Fitting a minibinder to a helical surface of mixed chemistry

How do you cover a greasy protein surface when charges run all through it? The site on this target, a PH domain-containing protein from Xanthomonadaceae, is mostly helical, with leucines, methionines and a tryptophan lying among acids and arginines. A binder has to bury the nonpolar groups without stranding the charged ones. Ours is a 90-residue minibinder that meets the site with its second, third and fourth helices.

Target sequence: MQHDQQAQRQAWIEALAQLRQQGAIDADDENTLIRHMDERLEAVQAELKALVPEYERRVETDGRGAADAWLGERSREMGEREGSDARRMVDSLTSVQASVT

Starting binder: MSASKIFEKLLKIAKKFKGSHLAKIVVNYFVKGWQKEVEEDLKKKLKGLILILMLAMRIYYIAKSLGPSPEDIEEIKEIKEEIKEIIEEE

The predicted pose of the binder on its target:
Amino acid sequence: MQHDQQAQRQAWIEALAQLRQQGAIDADDENTLIRHMDERLEAVQAELKALVPEYERRVETDGRGAADAWLGERSREMGEREGSDARRMVDSLTSVQASVT
Amino acid sequence: MSASKIFEKLLKIAKKFKGSHLAKIVVNYFVKGWQKEVEEDLKKKLKGLILILMLAMRIYYIAKSLGPSPEDIEEIKEIKEEIKEIIEEE
């Protein structure tokens, strides 16, 4: 439900605000992280919407076992993309660059 | 107490995910792909905390999209509170 999603988004934002209040990130980095999270979550949801009908088709044509394996590979690829993107985003933050020796 | 410890808890949640068949597959394999890309960065305090927060939100959204169990959702919420506690201790 939309209300539960907004509550969870607010919890994420509160955690970032704590990092900013402690001086671990600055306000620009905080805003960048919020925007990036919103964009990436929308992209992940859109990809899931595309994967579900294809999974169901593969269950009918190739059987559940093959469809599960296909979905697993697509999900691993998605996790790799999101992780790589998250790493690059975090590495680009001024506060993180300043803490690296 | 660290991002690596929190990640271990998320791995256990993903392996025992009680939601729909689709949610179980997607969450489990998504977390494995994420781990491959970021596991060395989880050792870094600030970077690791940010990355684990980003993962927890993605797991939540995947679960909500594909049919979560209430138990899975509560476990994810507990992880977020543990992360907040680590942040407050700093």
């Amino acid at each position: 439900m939309q209300h539960d999603q907004q509550a969870q988004r607010q919890a994420w934002i509160e955690a970032l605000a704590q990092l900013r209040q402690q001086g671990a990130i600055d306000a620009d980095d905080e805003n960048t992280l919020i925007r990036h999270m919103d964009e990436r979550l929308e992209a992940v949801q859109a990809e899931l919407k595309a994967l579900v009908p294809e999974y169901e088709r593969r269950v009918e044509t190739d059987g559940r076992g093959a469809a599960d394996a296909w979905l697993g590979e697509r999900s691993r690829e998605m996790g790799e993309r999101e992780g790589s993107d998250a790493r690059r985003m975090v590495d680009s933050l001024t506060s993180v660059q300043a803490s690296v020796t | 107490m660290s991002a690596s410890k929190i990640f271990e808890k998320l791995l256990k949640i993903a392996k025992k995910f009680k939601g729909s068949h689709l949610a179980k597959i997607v969450v489990n394999y998504f977390v494995k792909g994420w781990q491959k890309e970021v596991e060395e960065d989880l050792k870094k305090k600030l970077k690791g905390l940010i990355l684990i927060l980003m993962l927890a939100m993605r797991i939540y959204y995947i679960a909500k999209s594909l049919g979560p169990s209430p138990e899975d959702i509560e476990e994810i919420k507990e992880i977020k509170e543990e992360i907040k506690e680590i942040i407050e201790e700093e």

All structures here are computer models, and every effect on binding is predicted from them rather than measured. Each mutant is built on the working design, the best so far, and compared with it. Mutations are always in the binder, and the residues they touch belong to the target.

1. Q: In helix 2, K36 forms a salt bridge with target E80. In helix 3, R58 pairs with target E82, touches L41 and sits near the like-charged R40. How is K36M with R58E expected to compare with the starting design? A: Binding is likely much impaired, so the start remains the working design. The mutant cannot be placed reliably on the target, leaving no new contacts to read. Plausibly, removing both salt bridges and putting an acid near target E82 is too costly, but the two mutations cannot be separated.

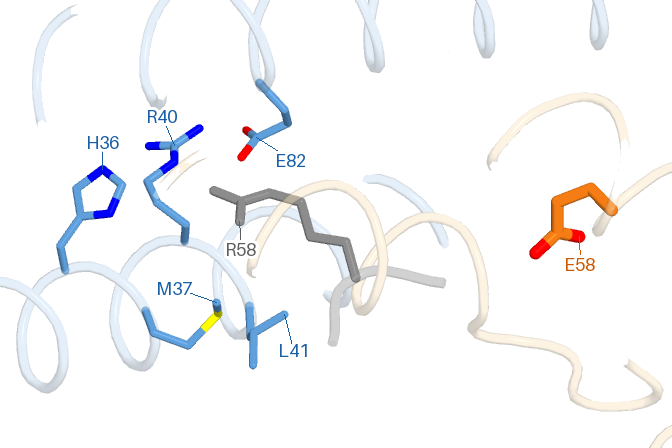
R58E, laid onto the earlier pose near target R40, L41 and E82, with the old side chain gray, the new one orange and target residues blue. These views use one predicted model apiece and draw its polar contacts as dashes; only those that persist from model to model count as bonds in the text.

2. Q: E37 lies against target E80, G83 and S84 and pairs with R87, R58 pairs with E82, and S65 grazes Q45 and L48. Are E37A, R58F and S65T predicted to strengthen or weaken binding? A: Neither; predicted binding stays about the same, and none is kept. A37 loses the salt bridge but retains a backbone hydrogen bond to target R87. F58 spreads across target M37, R40, L41, V44 and E82, while T65 hydrogen-bonds to Q45. Gains and losses may cancel.

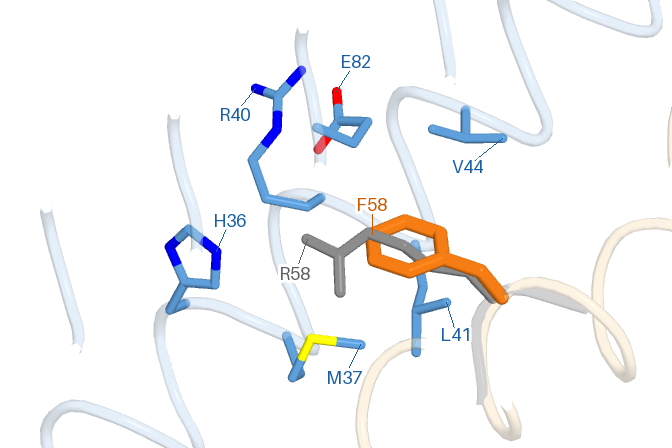
R58F among target M37, R40, L41, V44 and E82.

3. Q: L53, in helix 3, rests on target W12 and A15, and the loop residue E90 brushes Q22. Do L53Y and E90V leave predicted binding intact? A: Yes, and they improve it, so both enter the working design. Y53 keeps the old contacts, reaches target L16 and M37, and hydrogen-bonds to the backbone of W12. V90 remains peripheral. The larger ring with its polar tip is the likelier contributor, though it is not tested alone.

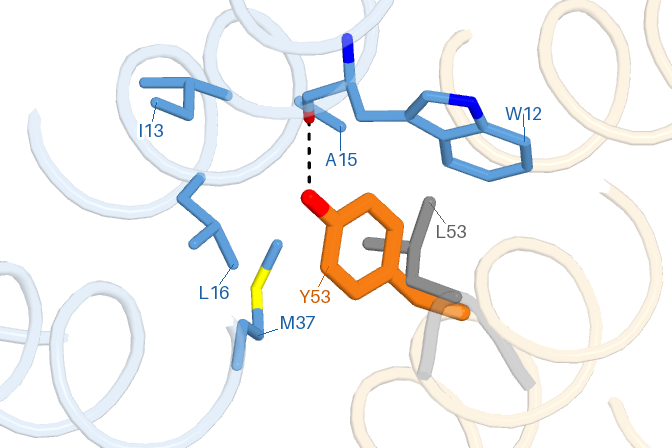
L53Y beside target W12, A15, L16 and M37.

4. Q: M54 touches target A86 and M89, while R58 still sits between the attraction of E82 and the repulsion of R40. What is the expected outcome of M54E with R58F? A: Probably improved binding, and both are carried forward. E54 lies against target W12 and M37, and F58 again covers M37, R40, L41, V44 and E82. A neutral ring may suit a nonpolar patch flanked by both signs of charge. Since R58F brings no net gain in mutant 2, the accompanying mutations seem to matter.

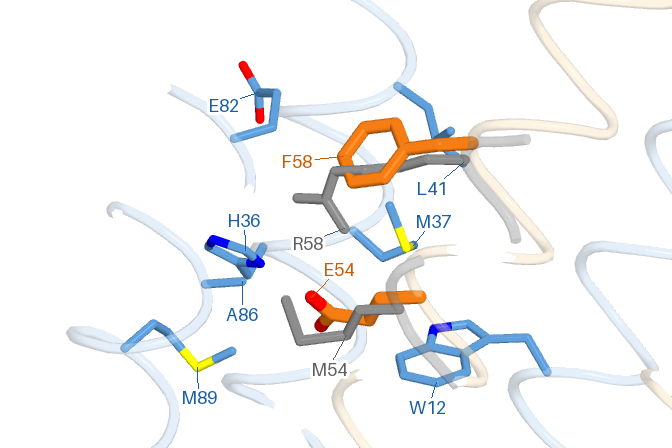
R58F and M54E with target W12, M37, L41, E82, A86 and M89.

5. Q: Y29, in helix 2, covers target G72, S75 and R76. Y60, in helix 3, hydrogen-bonds to target D4 and touches Q5 and Q8. Is Y29N with Y60E positive, negative or null for predicted affinity? A: Null, most likely, and the working design stands. N29 keeps the same neighbors and adds a hydrogen bond to target R76. E60 only skims Q8, and binder K64 loses its salt bridge to D4. Neither ring appears essential.

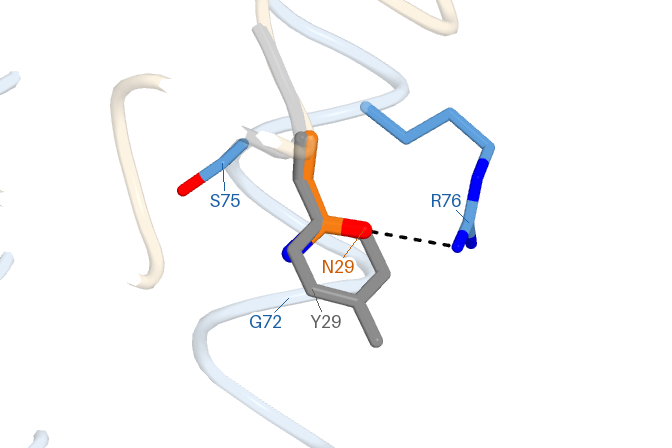
Y29N facing target G72, S75 and R76.

6. Q: Y61 contacts target Q5, L41 and Q45, L66 touches L48, and K84, in helix 4, pairs with E14. How are Y61Q, L66K and K84A expected to compare with the working design? A: Binding is likely much impaired, and all three are dropped. Q61 retains only target L41, K66 finds no stable partner, and A84 cannot form the salt bridge. Losing nonpolar cover and a charge pair together could explain the fall.

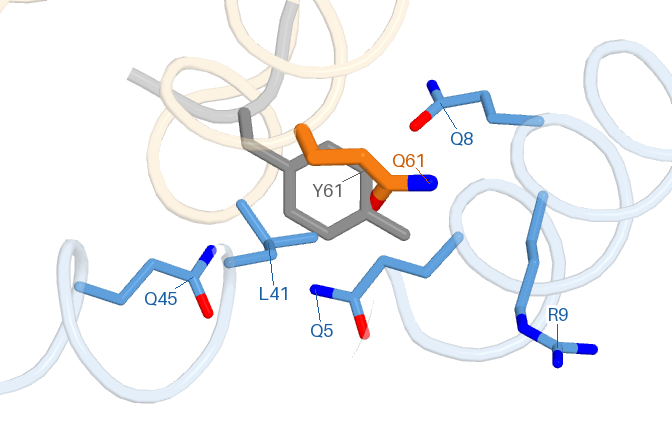
Y61Q near target Q5, L41 and Q45.

7. Q: W34, in helix 2, lies over target G79 and G83, and K84 pairs with E14. Are W34F and K84R predicted to strengthen or weaken binding? A: Neither; predicted binding barely moves, and the pair is set aside. F34 covers both glycines, touches target E82 and makes a backbone hydrogen bond with G79. R84 preserves the salt bridge. Glycines leave a helix face open, and either flat ring seems able to lie there.

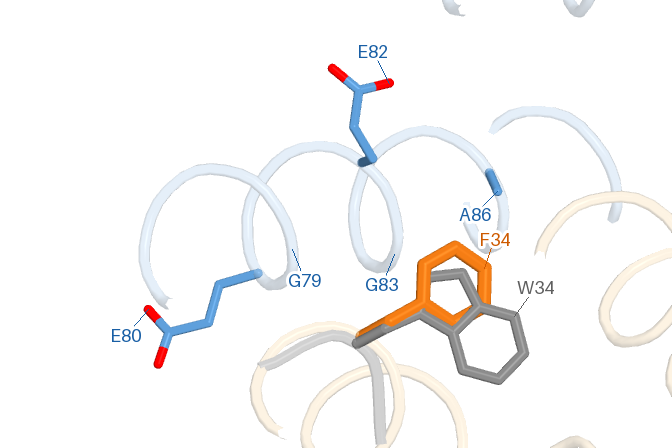
W34F over target G79, E82 and G83.

8. Q: F30 meets target M78, G79 and E82, M57 meets Q8, W12 and M37, and E88 touches Q18 and hydrogen-bonds through the backbone to Q22. Do F30W, M57I and E88Q leave predicted binding intact? A: Yes, essentially untouched, so the working design stays. W30 has the same partners, I57 trades target Q8 for L41, and Q88 keeps the bond to Q22. These fairly conservative swaps appear to do the same jobs.

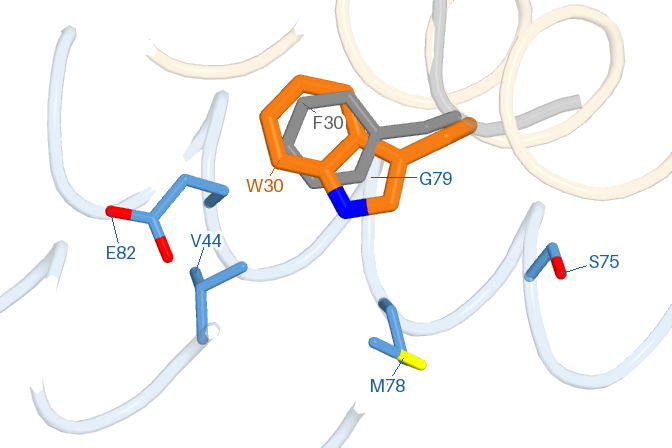
F30W against target M78, G79 and E82.

9. Q: L46, in helix 3, nestles against target L19, A24 and V96, and K64 pairs with D4. What is the expected outcome of L46K with K64P? A: Probably greatly diminished binding, and both are discarded. K46 has no lasting contact, P64 just brushes target M1, and the binder shifts, with its H21 leaving target D68. A charge is a poor match for a nonpolar patch, and proline can disrupt a helix, so either could be responsible.

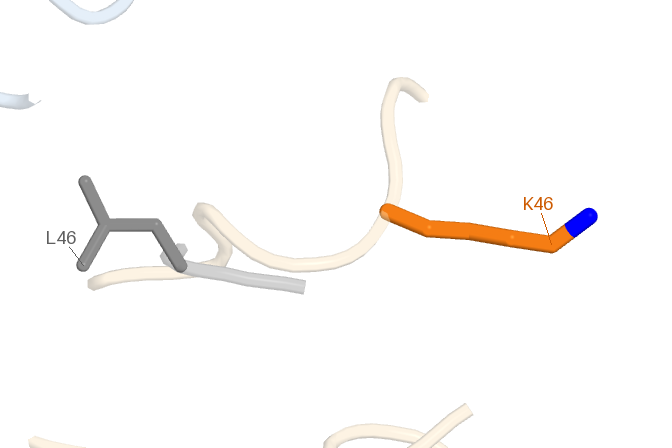
L46K, with the old binder laid onto the new pose and no target residue close enough to draw.

10. Q: E37 forms its salt bridge with target R87, and Y61 contacts Q5, L41 and Q45. How would you rate E37A with Y61L for predicted affinity? A: Negative, most likely, and neither is kept. A37 loses the bridge, though binder D41 now pairs with R87. L61 gives up target Q5 but gains V44 and L48. Binder K36 and L46 also lose contacts. With E37A present in the neutral mutant 2, these trades do not identify a clear cause.

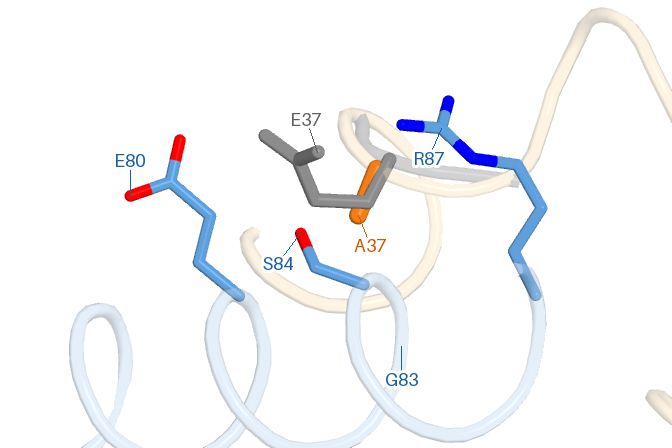
E37A beside target E80, G83, S84 and R87.

11. Q: G48, in helix 3, has no regular target partner, Y60 contacts D4, Q5 and Q8, and E88 contacts Q18 and Q22. How are G48A, Y60E and E88K expected to compare with the working design? A: Binding is likely improved, and all three join it. A48 still has no partner, K88 keeps the old ones, and E60 sits near the like-charged target D4. Binder Y61 gains a hydrogen bond to target Q45, but the contacts explain little. Alanine may steady the helix, and lysine may suit nearby target E14.

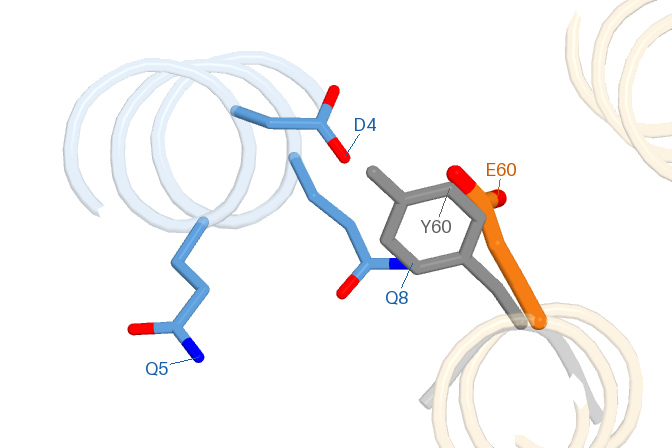
Y60E near target D4, Q5 and Q8.

12. Q: In helix 2, V26 touches target L71 and S75, and F30 covers M78, G79 and E82. Are V26Y and F30S predicted to strengthen or weaken binding? A: They are predicted to weaken it, and are left behind. Y26 reaches target L48, L51, S75 and M78, whereas S30 touches only S75. Binder E54 and F58 both lose target M37. Moving the bulk along the helix may upset how the neighboring helix sits.

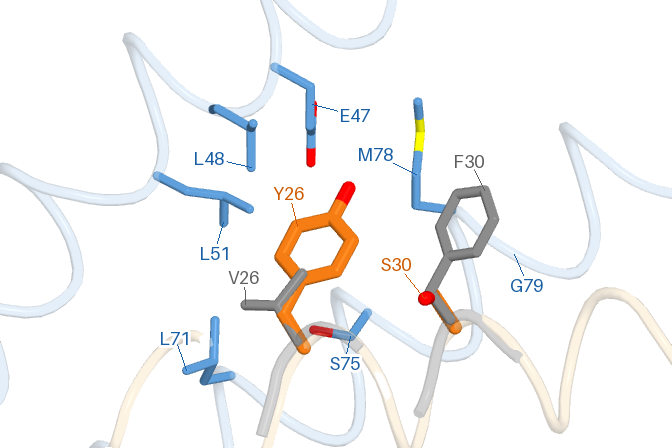
V26Y and F30S among target L48, L51, L71, S75, M78 and G79.

13. Q: Y29 covers target G72, S75 and R76, and S65 grazes L48. Do Y29N and S65T leave predicted binding intact? A: Yes, essentially unchanged, and the working design stands. N29 keeps all three neighbors. T65 touches target L48 and K49 and hydrogen-bonds to Q45, while binder Y61 loses its own bond to Q45. One hydrogen bond may simply replace another.

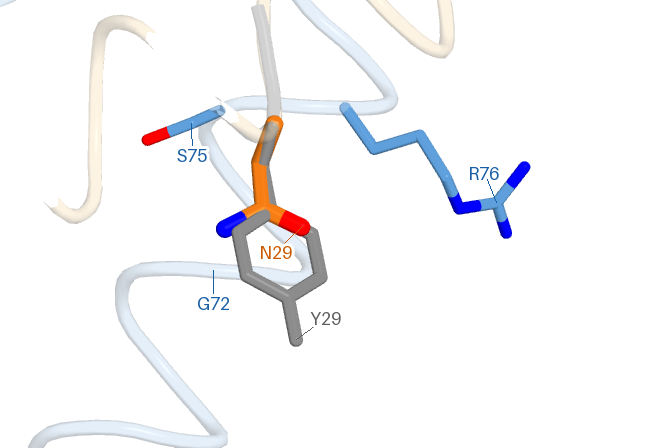
Y29N alongside target G72, S75 and R76.

14. Q: Y61 touches target L41 and hydrogen-bonds to Q45, and K64 pairs with D4. What is the expected outcome of Y61H with K64E? A: Probably unchanged binding, so neither is adopted. H61 stays against target L41 and Q45 without the hydrogen bond, and E64 puts a like charge near D4. That salt bridge seems dispensable, perhaps because it lies near the end of the target chain, where water can screen it.

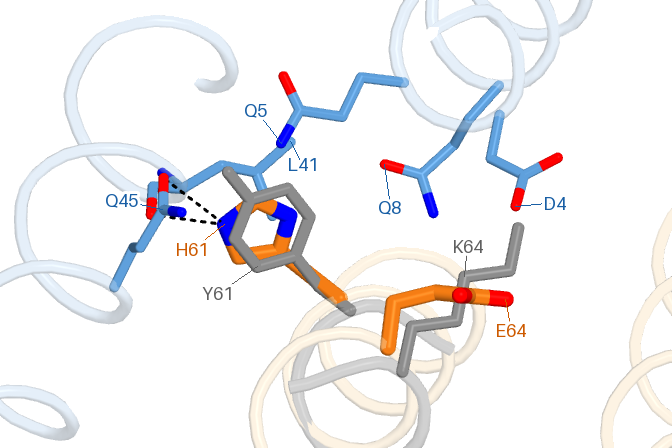
Y61H and K64E with target D4, L41 and Q45.

15. Q: V26 contacts target L71 and S75, and L46 contacts L19, A24 and V96. Is V26Y with L46M positive, negative or null for predicted affinity? A: Strongly negative, most likely, and both are dropped. Y26 holds no consistent contact, M46 only grazes target A24, and binder H21 and L22 lose target D68 and V52. Both mutants carrying V26Y fare poorly, which suggests crowding, though L46M may contribute.

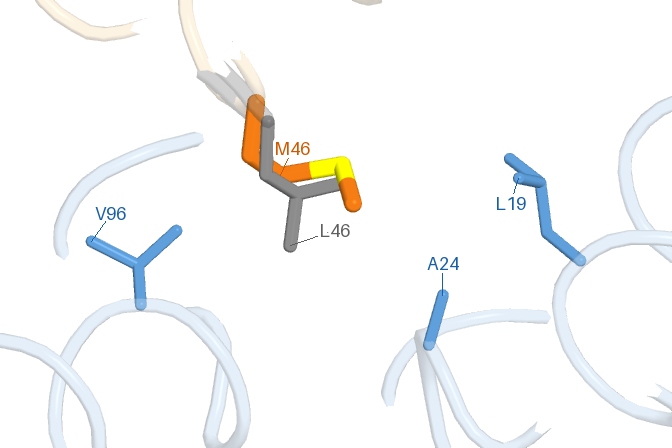
L46M near target L19, A24 and V96.

16. Q: L46 contacts target L19, A24 and V96, Y61 contacts L41 and Q45, and K80, in helix 4, skims Q8. How are L46V, Y61L and K80E expected to compare with the working design? A: Binding is likely comparable, and none is kept. V46 retains only target A24, L61 touches L41, V44, Q45 and L48, and E80 remains marginal. A branched nonpolar residue may suffice at binder position 46, and Y61L need not be harmful, despite mutant 10.

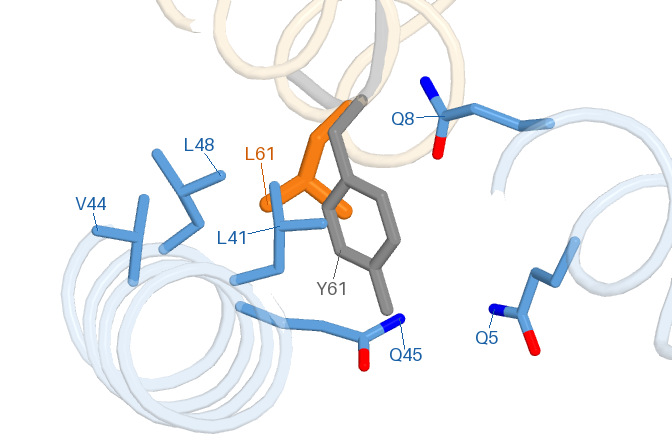
Y61L against target L41, V44, Q45 and L48.

17. Q: Y29 covers target G72, S75 and R76, while W34 lies over G79 and G83. Are Y29N and W34F predicted to strengthen or weaken binding? A: Neither; predicted binding holds about level, and the working design is unchanged. N29 keeps its neighbors, and F34 adds target E82 and A86, while binder K84 loses its bridge to target E14. As before, both positions seem to accept the smaller side chain.

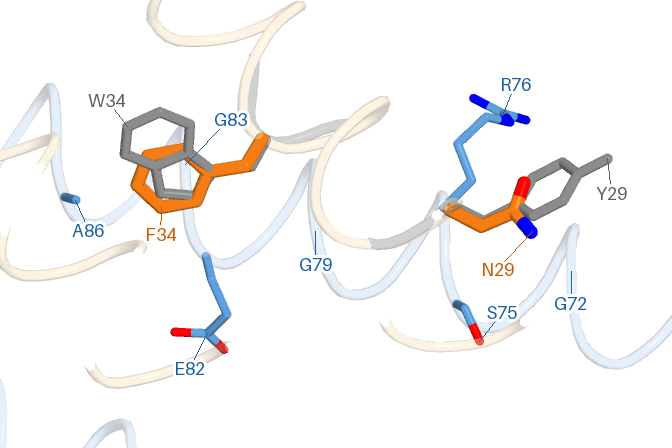
W34F and Y29N along target G72, S75, R76, G79, E82, G83 and A86.

The best design overall is mutant 11, which carries G48A, L53Y, M54E, R58F, Y60E, E88K and E90V. It is predicted to bind far better than the start, with a confidently modelled interface.

Final binder: MSASKIFEKLLKIAKKFKGSHLAKIVVNYFVKGWQKEVEEDLKKKLKALILIYELAMFIEYIAKSLGPSPEDIEEIKEIKEEIKEIIKEV

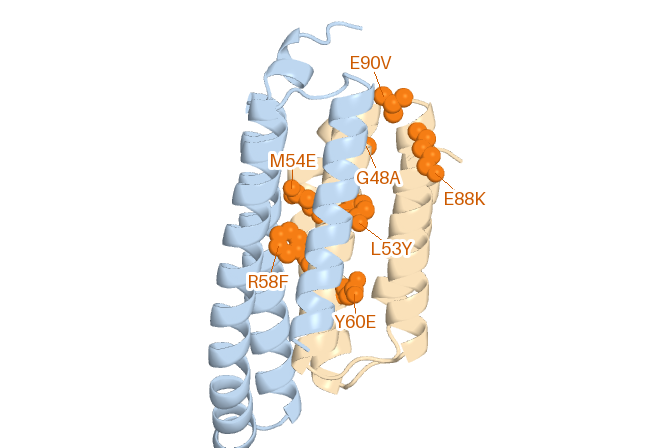
The final complex, with the target pale blue, the binder pale orange and side chains that differ from the start as orange spheres.

So what does this target want? Mutations always come in groups here, so preferences at single positions are inferences. On binder helix 3, the predictions favor tyrosine at 53 against target W12 and A15, and phenylalanine at 58 over M37, L41 and V44. They accompany glutamate at 54, which hydrogen-bonds to target H36 in the final model. Binder position 46 suits leucine or valine near target A24, 57 takes methionine or isoleucine, and 61 accepts tyrosine, histidine or, in one setting, leucine against target L41 and Q45.

On helix 2, the models favor a compact valine at 26 and an aromatic ring at 30 and 34, over the open face around target G79 and G83. Position 29 tolerates asparagine. The final design also pairs binder E37, K47 and K84 with target R87, D91 and E14, while the pairing of binder K64 with target D4 looks optional.

The combinations to avoid, going by the predictions, put tyrosine at binder position 26, lysine or methionine at 46, an acid at 58 or proline at 64, or strip nonpolar cover and a salt bridge together at 61, 66 and 84.